Mutating a minibinder against a bacterial DUF433 domain-containing protein

Target sequence: MAEINVLSVISRSPEVMGGTPVFLGTRVPVATLLDYLKAGDSINDFLAGFPTVTKDQVVVVIEGLGQQMMDGAALR

Starting binder, 75 residues: SKKISKKKLLKHIAKALLDAAGEDVDDDDDDDDAIIDLAARKFAKKNGGWFVALVNSDLDDADSVISKFESVLLQ

Predicted structure:
């Protein structure tokens, strides 16, 4: 059974953008990914704009958020 | 303002999931329903079936889906 560990791909350090969740090793907010998707852009469009972020990181974040929605009763 | 449909959002997510799983998703194949259906079948039981649950959820638009992701991220 695969365990989704979002902490392996994001950082909430106070020294980085005031603790805003960013992709680990970058200053790119996870919320920026969500803004791209909301605007109708693809994940590949996001990755082209932020080459320090990898597709694997994005997928782990999305799966982790999706699983947490299941655990938090939003989709239960 | 720009408004993406739930279907287009789900297709973007589905393409990323399929690509990470090693599936060759052809960009020339732009049938959103087919891409979503493939991901739903492939990941029906992966990680609690969250993708299928999202597809079938009462969340009617992309903004609602994104807001759910945002609320989880910020908690």
């Amino acid at each position: 059974m695969a365990e989704i560990n979002v902490l392996s791909v994001i950082s909430r350090s106070p020294e980085v953008m005031g603790g805003t969740p960013v992709f680990l090793g970058t200053r790119v907010p996870v919320a920026t990914l969500l803004d791209y998707l909301k605007a109708g852009d693809s994940i590949n469009d996001f990755l082209a704009g932020f080459p320090t972020v990898t597709k694997d990181q994005v997928v782990v974040v999305i799966e982790g958020l999706g699983q947490q929605m299941m655990d938090g009763a939003a989709l239960r | 303002s720009k408004k993406i449909s739930k279907k287009k959002l789900l297709k973007h997510i589905a393409k990323a999931l399929l690509d990470a799983a090693g599936e060759d998703v052809d960009d020339d194949d732009d049938d959103d329903d087919a891409i979503i259906d493939l991901a739903a079948r492939k990941f029906a039981k992966k990680n609690g079936g969250w993708f299928v649950a999202l597809v079938n959820s009462d969340l009617d638009d992309a903004d609602s889906v994104i807001s759910k992701f945002e609320s989880v991220l910020l908690q």

The target's site is largely helical. Its hydrophobic residues, including Leu34, Ile43, Val59, Ile62, Leu65, Met69 and Met70, lie among charged ones such as Lys38, Lys55 and Glu63. All structures and binding outcomes here are computed predictions, not measurements. Each trial mutates the working design, the best binder so far, and is judged against it.

1. Binder Leu17 touches target Glu63, and Ala53 touches target Met70 and Leu75. Should Leu17Tyr/Ala53Leu be prioritized? No; predicted binding falls. Tyr17 hydrogen-bonds to target Glu63, but binder residues 53 and 54 both lose target Leu75, which may outweigh that bond.

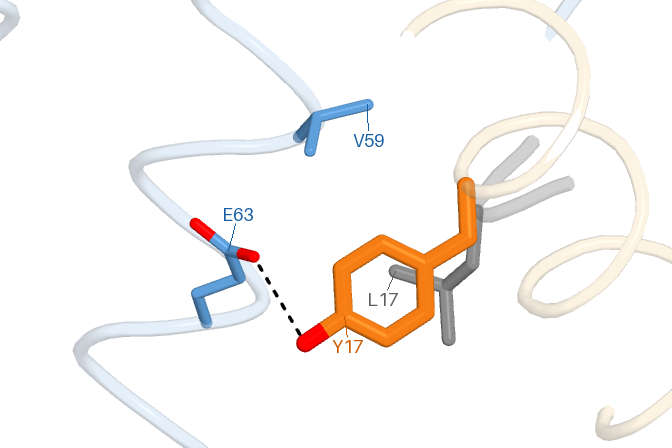
Leu17Tyr beside target Val59 and Glu63, with the old side chain gray, the new one orange and target residues blue. These views use one predicted model apiece and draw its polar contacts as dashes; the text follows the consensus of the predictions, so the two can differ.

2. Binder Ala16 meets target Ile43, while Phe69 lies against target Leu34, Leu65 and Met69. Is Ala16Gly/Phe69Leu deleterious? No, it is predicted to be neutral. Gly16 only grazes the target, but Leu69 retains target Leu34 and Leu65, perhaps enough hydrophobic contact here.

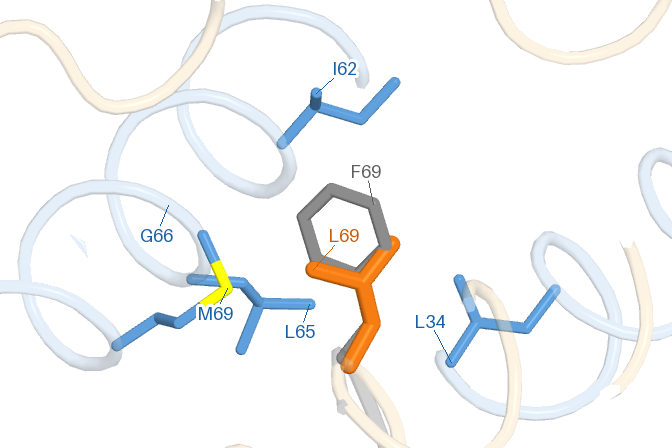
Phe69Leu among target Leu34, Leu65 and Met69.

3. Binder Gly48, in a loop, grazes target Met70, and Val72 contacts target Leu65, Gln68 and Met69. Gain, loss or no change from Gly48Asn/Val72Leu? Essentially no predicted change. Asn48 stays peripheral, and Leu72 keeps target Gln68 and Met69, suggesting that a similar hydrophobic residue can substitute.

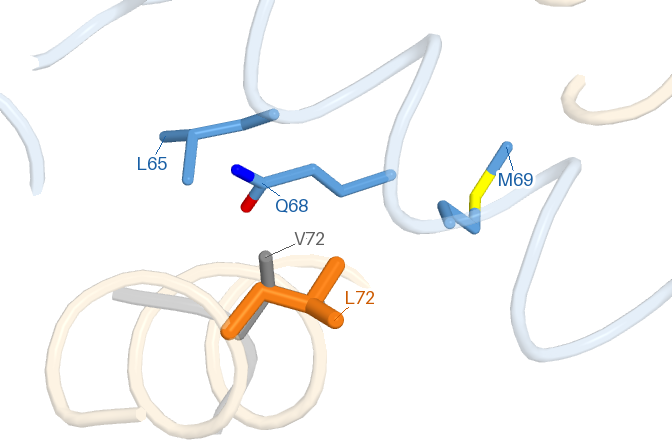
Val72Leu beside target Leu65, Gln68 and Met69.

4. Binder Leu9 touches target Leu37, and Asp19 forms a salt bridge with target Lys55. Phe69 and Leu73 share target Leu65, with Leu73 also reaching target Pro21 and Val30. What is the expected outcome of Leu9Tyr/Asp19Arg/Phe69Glu/Leu73Val? Probably much weaker binding. No reliable pose emerges, though arginine facing lysine and glutamate facing a hydrophobic patch are plausible liabilities.

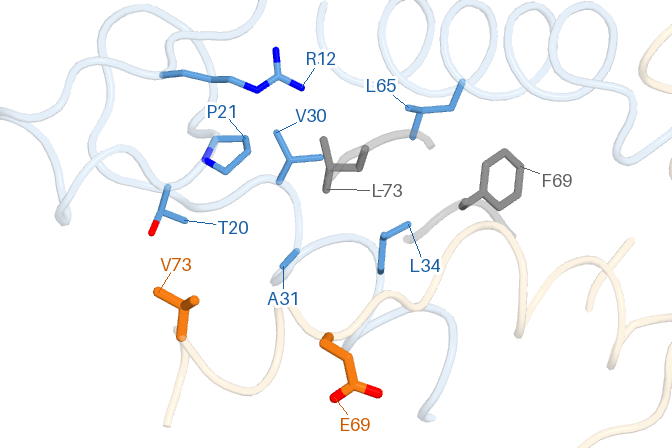
Leu73Val and Phe69Glu, laid onto the earlier pose, near target Pro21, Val30, Leu34 and Leu65.

5. Binder Asp19, in helix 1, pairs with target Lys55, and Lys68, in helix 4, touches target Met69. Should Asp19Glu/Lys68Leu be prioritized? Yes; predicted binding rises, and this becomes the working design. Glu19 preserves the salt bridge, while Leu68 adds target Ala74 and Leu75. Leucine probably suits these nonpolar neighbors, although neither mutation is tested alone.

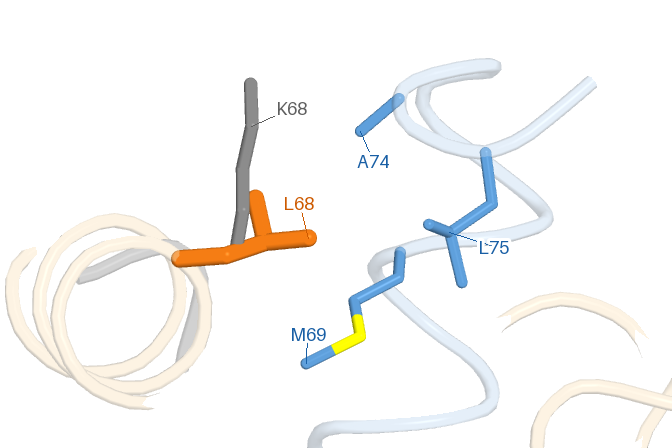
Lys68Leu beside target Met69, Ala74 and Leu75.

6. Binder Glu19 pairs with target Lys55, Gly48 skims target Met70, Glu70 sits near like-charged target Asp35, and Val72 touches target Leu65, Gln68 and Met69. Is Glu19Asp/Gly48Tyr/Glu70Lys/Val72Asn deleterious? Yes, severely so in the prediction. Lys70 pairs with target Asp35, but Asn72 keeps only target Gln68. Tyr48 hydrogen-bonds to target Glu63, which loses its salt bridge with binder Lys46. These losses may outweigh the new bonds.

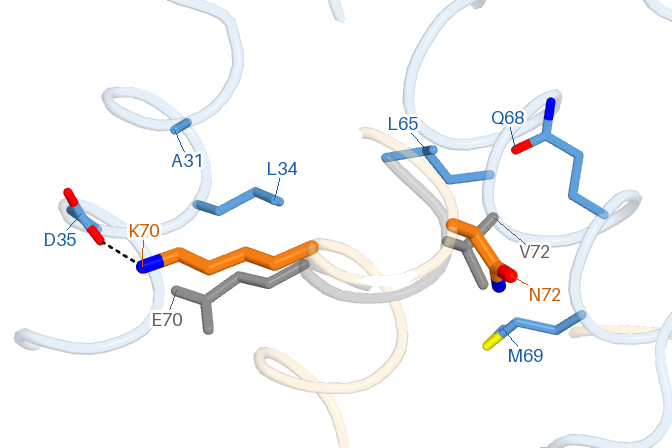
Val72Asn and Glu70Lys near target Asp35, Leu65, Gln68 and Met69.

7. Binder Val72 and Leu73 both contact target Leu65, and the Leu73 backbone hydrogen-bonds to target Arg12. Gain, loss or no change from Val72Thr/Leu73Asp? No appreciable change is predicted. Thr72 retains target Leu65 and Gln68. Asp73 gives up hydrophobic packing but forms a salt bridge with target Arg12, which may compensate.

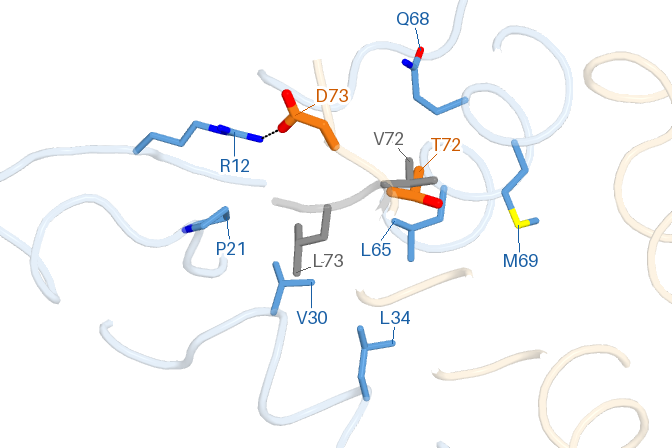
Leu73Asp and Val72Thr near target Arg12, Pro21, Leu65 and Gln68.

8. Binder Trp50, in helix 3, spans target Ile62, Glu63, Gly66 and Met70, while Leu68 meets target Met69, Ala74 and Leu75. What is expected from Trp50Thr/Leu68Ile? Probably diminished binding. Thr50 touches target Gly66 and hydrogen-bonds to target Gln67, and Ile68 keeps only target Met69. Glycine leaves room for a broad ring, which threonine probably cannot fill, though either mutation could be responsible.

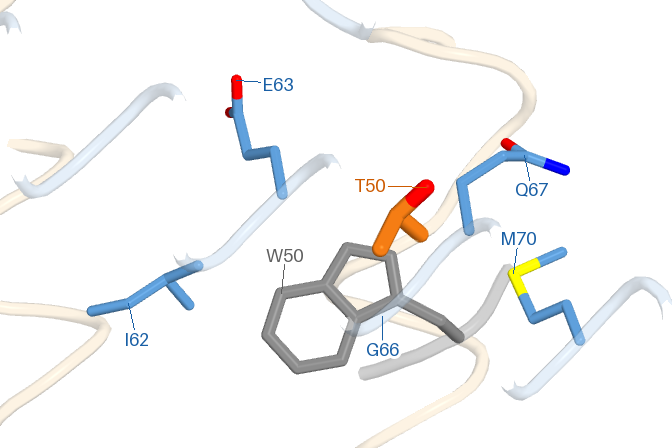
Trp50Thr against target Ile62, Gly66, Gln67 and Met70.

9. Binder Glu19 pairs with target Lys55, and Leu73 contacts target Arg12, Pro21, Val30 and Leu65. Should Glu19Lys/Leu73Trp be prioritized? No; predicted binding falls sharply. Trp73 keeps the hydrophobic partners but loses the hydrogen bond to target Arg12, and the charge reversal removes the salt bridge. Both losses may matter.

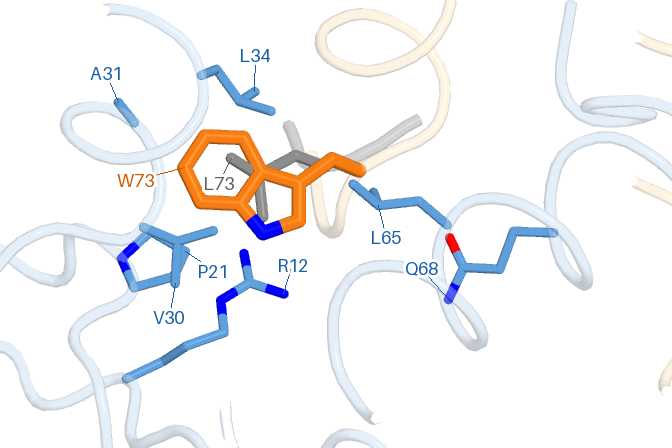
Leu73Trp among target Arg12, Pro21, Val30 and Leu65.

10. Binder Ile4, in a loop, touches target Lys38 and Gly40, while the binder's terminal Gln75 has no stable partner. Is Ile4Val/Gln75Ser deleterious? No; it is predicted to be advantageous, and both mutations are kept. Val4 meets target Ala39 and Gly40, and Ser75 stays free. The smaller valine may let neighbors settle, since binder Lys8 now touches target Gly40 and binder His12 hydrogen-bonds to that glycine's backbone.

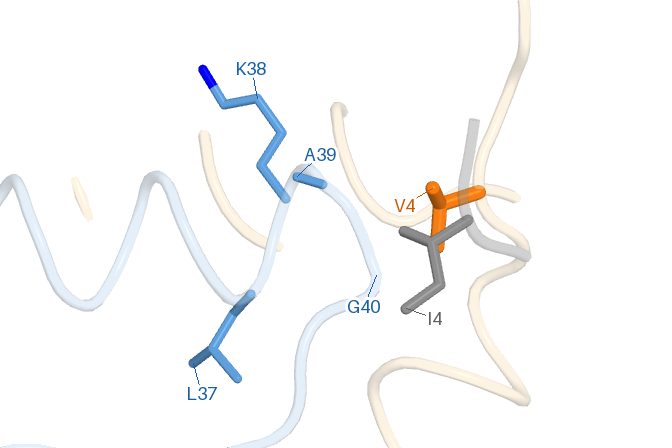
Ile4Val beside target Lys38, Ala39 and Gly40.

11. Binder Ala20 rests on target Val59, and Ala53 on target Met70 and Leu75. Gain, loss or no change from Ala20Gly/Ala53Leu? A predicted loss. Leu53 keeps both partners, but Gly20 scarcely reaches the target and binder Ala16 loses target Ile43. Glycine may loosen helix 1, although Ala53Leu also features in the loss in trial 1.

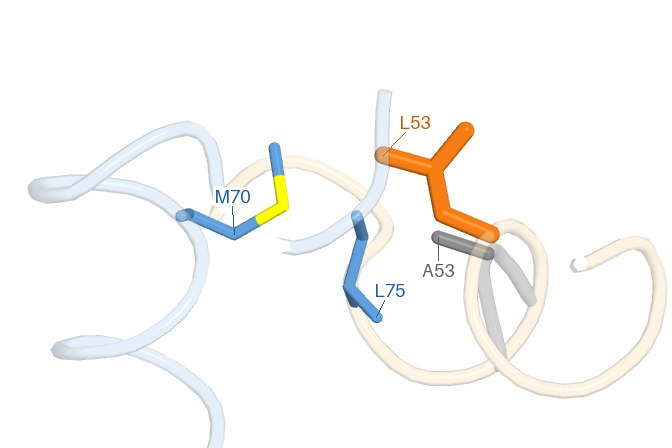
Ala53Leu beside target Met70 and Leu75.

12. Binder Lys8, His12 and Ala16 line the target stretch from Gly40 to Ile43, and Val72 touches target Leu65, Gln68 and Met69. What is expected from Lys8Leu/His12Ser/Ala16Val/Val72His? Probably weaker binding. Ser12 hydrogen-bonds to the target backbone at Ile43 instead of Gly40, Val16 gains target Val59 as binder Ala20 loses it, and His72 loses target Leu65. The cost may be spread over these rearrangements.

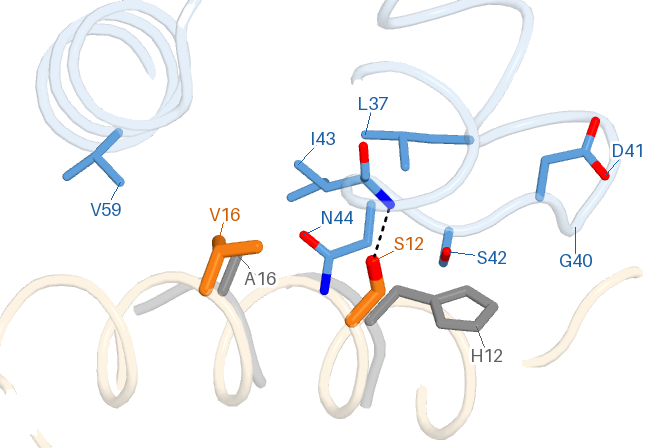
His12Ser and Ala16Val near target Gly40, Ser42, Ile43 and Val59.

13. Binder Leu9 touches target Leu37 and Ala16 touches target Ile43, while binder Lys2 and Asp32 make no lasting contact. Should Lys2Pro/Leu9Ala/Ala16Leu/Asp32Tyr be prioritized? Yes; predicted binding rises, and all four enter the working design. Leu16 reaches target Ile43, Lys55, Val58, Val59 and Ile62, Ala9 withdraws, and binder Asp63 gains a salt bridge with target Lys38. Filling the largely hydrophobic patch may help, but no mutation can be credited separately.

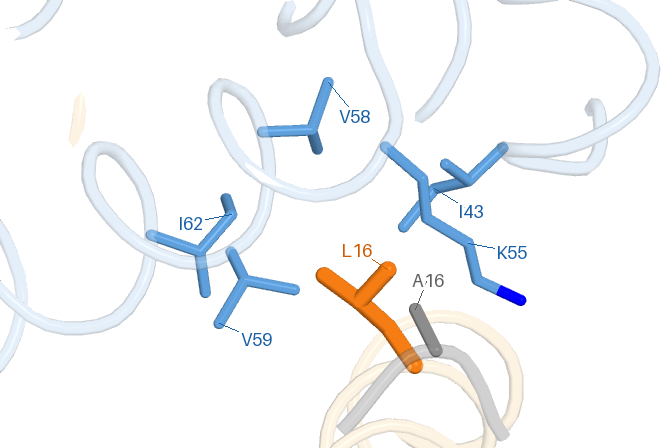
Ala16Leu among target Ile43, Lys55, Val58, Val59 and Ile62.

14. Binder Lys15 grazes target Asn44, Lys46 pairs with target Glu63, Asn47 touches target Ile4 and Gln67, and Ile66 meets target Leu34, Leu37 and Lys38. Is Lys15His/Lys46Asn/Asn47Tyr/Ile66Tyr deleterious? Yes, a large loss is predicted. The variant cannot be placed with confidence, so a lost charge pair and crowding by the tyrosines remain conjectures.

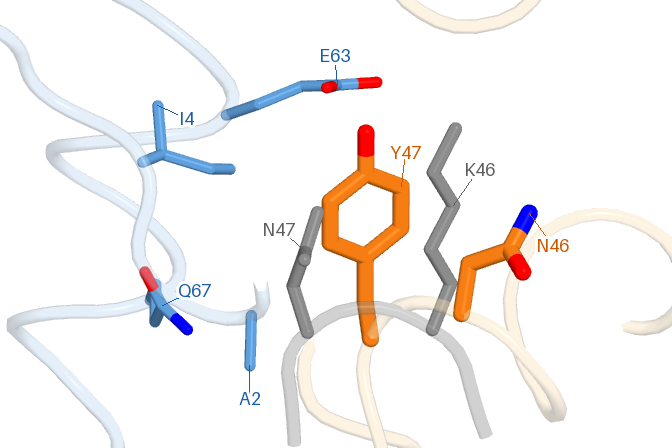
Asn47Tyr and Lys46Asn, laid onto the earlier pose, near target Ile4, Glu63 and Gln67.

15. Binder Val4 and His12 contact the target's Gly40 loop, Leu16 covers the patch around target Val59, and binder Lys45 has no regular partner. Gain, loss or no change from Val4Ile/His12Asn/Leu16Ala/Lys45Gly? Little predicted change. Ala16 keeps only target Ile43, while Asn12 hydrogen-bonds to the target backbone at Gly40 and Asp41. Those bonds may compensate, or leucine may matter less than its contacts suggest.

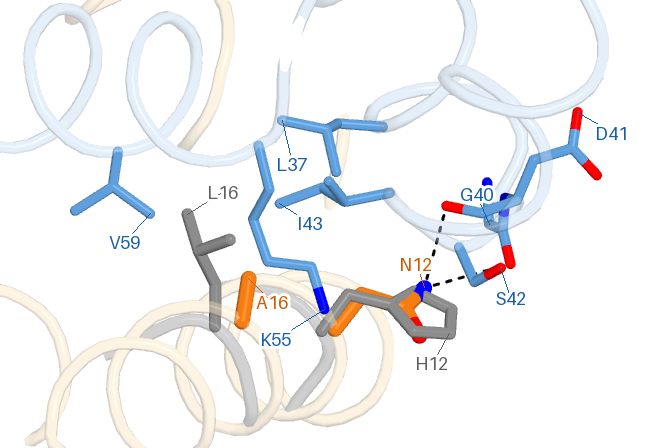
His12Asn and Leu16Ala near target Gly40, Asp41, Ile43 and Val59.

16. Binder Ile66 touches target Leu34, Leu37 and Lys38, and Phe69 touches target Leu34, Ile62, Leu65 and Met69. What is expected from Ile66Tyr/Phe69Leu? Probably diminished binding. Both positions lose target Leu34, and Leu69 retains only target Leu65. Since Phe69Leu is tolerated in trial 2, the tyrosine or the changed surroundings may make the difference.

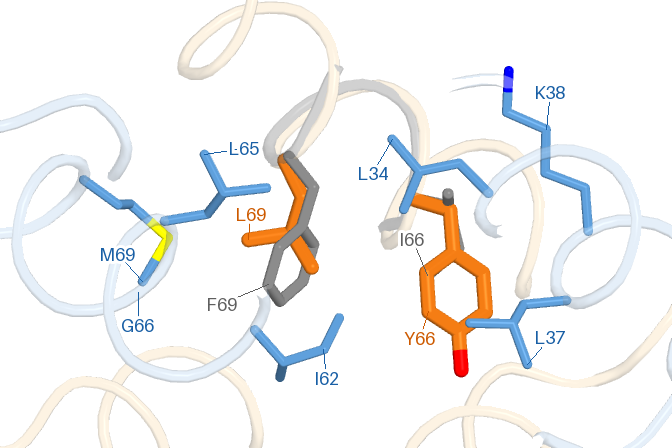
Phe69Leu and Ile66Tyr near target Leu34, Leu37, Lys38 and Leu65.

17. Binder Leu54 rests against target Leu75, and Asp63 pairs with target Lys38. Should Leu54Gly/Asp63Glu be prioritized? No; predicted binding drops steeply. The pose is too uncertain to read. Glutamate preserves the charge, so the likelier cause is glycine, which removes a hydrophobic side chain and may destabilize helix 3.

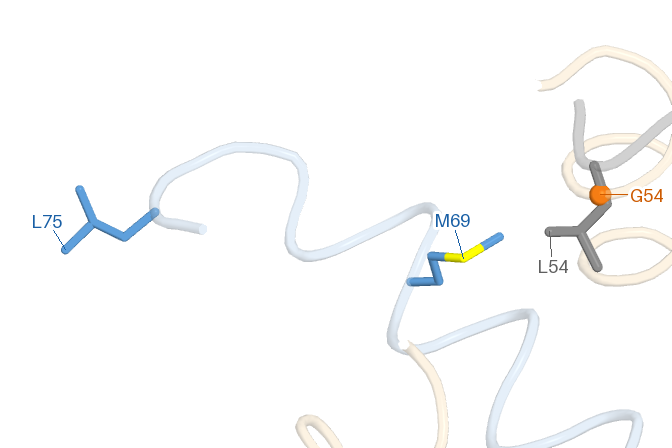
Leu54Gly beside target Met69 and Leu75.

18. Binder Leu16 and Phe69 cover hydrophobic surface around target Ile62, while binder Ala53 and Leu54 share target Leu75. Is Leu16His/Ala53Trp/Leu54Met/Phe69Ala deleterious? Yes, modelled binding is far weaker. His16 hydrogen-bonds to the backbone of target Lys55, but binder Glu19 loses its salt bridge. Trp53 and Met54 miss target Leu75, and Ala69 makes little contact. Widespread loss of packing is a likely explanation.

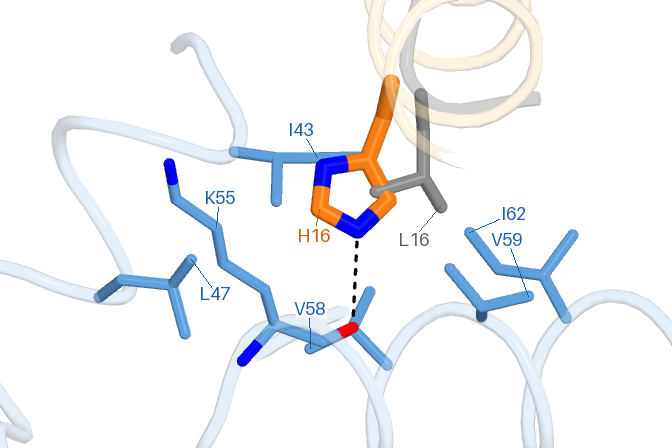
Leu16His among target Ile43, Lys55, Val58 and Ile62.

19. Binder His12 hydrogen-bonds to the backbone of target Gly40, and Asn47 touches target Ile4 and Gln67. Gain, loss or no change from His12Tyr/Asn47Ser? No real change is predicted. Ser47 keeps only target Gln67. Tyr12 lies against target Leu37, Asp41 and Ser42, perhaps replacing the hydrogen bond with packing.

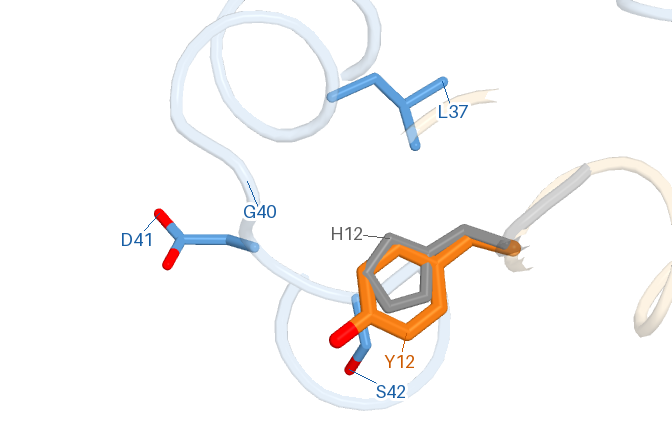
His12Tyr beside target Leu37, Gly40, Asp41 and Ser42.

The best design is the one from trial 13, predicted to bind far better than the start. It carries Lys2Pro/Ile4Val/Leu9Ala/Ala16Leu/Asp19Glu/Asp32Tyr/Lys68Leu/Gln75Ser.

Final sequence: SPKVSKKKALKHIAKLLLEAAGEDVDDDDDDYDAIIDLAARKFAKKNGGWFVALVNSDLDDADSVISLFESVLLS

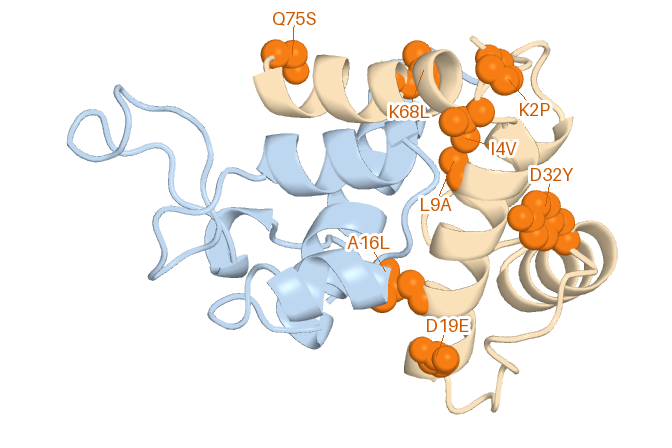
The final complex, with the target pale blue, the binder pale orange and side chains that differ from the start as orange spheres.

The predictions favor a broad hydrophobic face on the binder: aromatic Trp50 over target Gly66, small Ala53 and nonpolar Leu54 and Leu68 by target Leu75, and Ile66, Phe69 and Val72 across the surface around target Leu34 and Leu65. Binder Leu16 fills the patch near target Val59, though alanine is tolerated alongside other changes. Around this face, the favored design has acidic residues at 19 and 63 for target Lys55 and Lys38, and lysine at 46 for target Glu63. Binder position 12 accepts histidine, asparagine or tyrosine, and position 73 accepts leucine or an aspartate that pairs with target Arg12.

Because the mutations come in groups, what to avoid is an inference. The predictions disfavor binders with a positive charge at 19, glycine at 20 or 54, a small residue at 50, bulk at 53, tyrosine at 66, or a charged or tiny side chain at 69.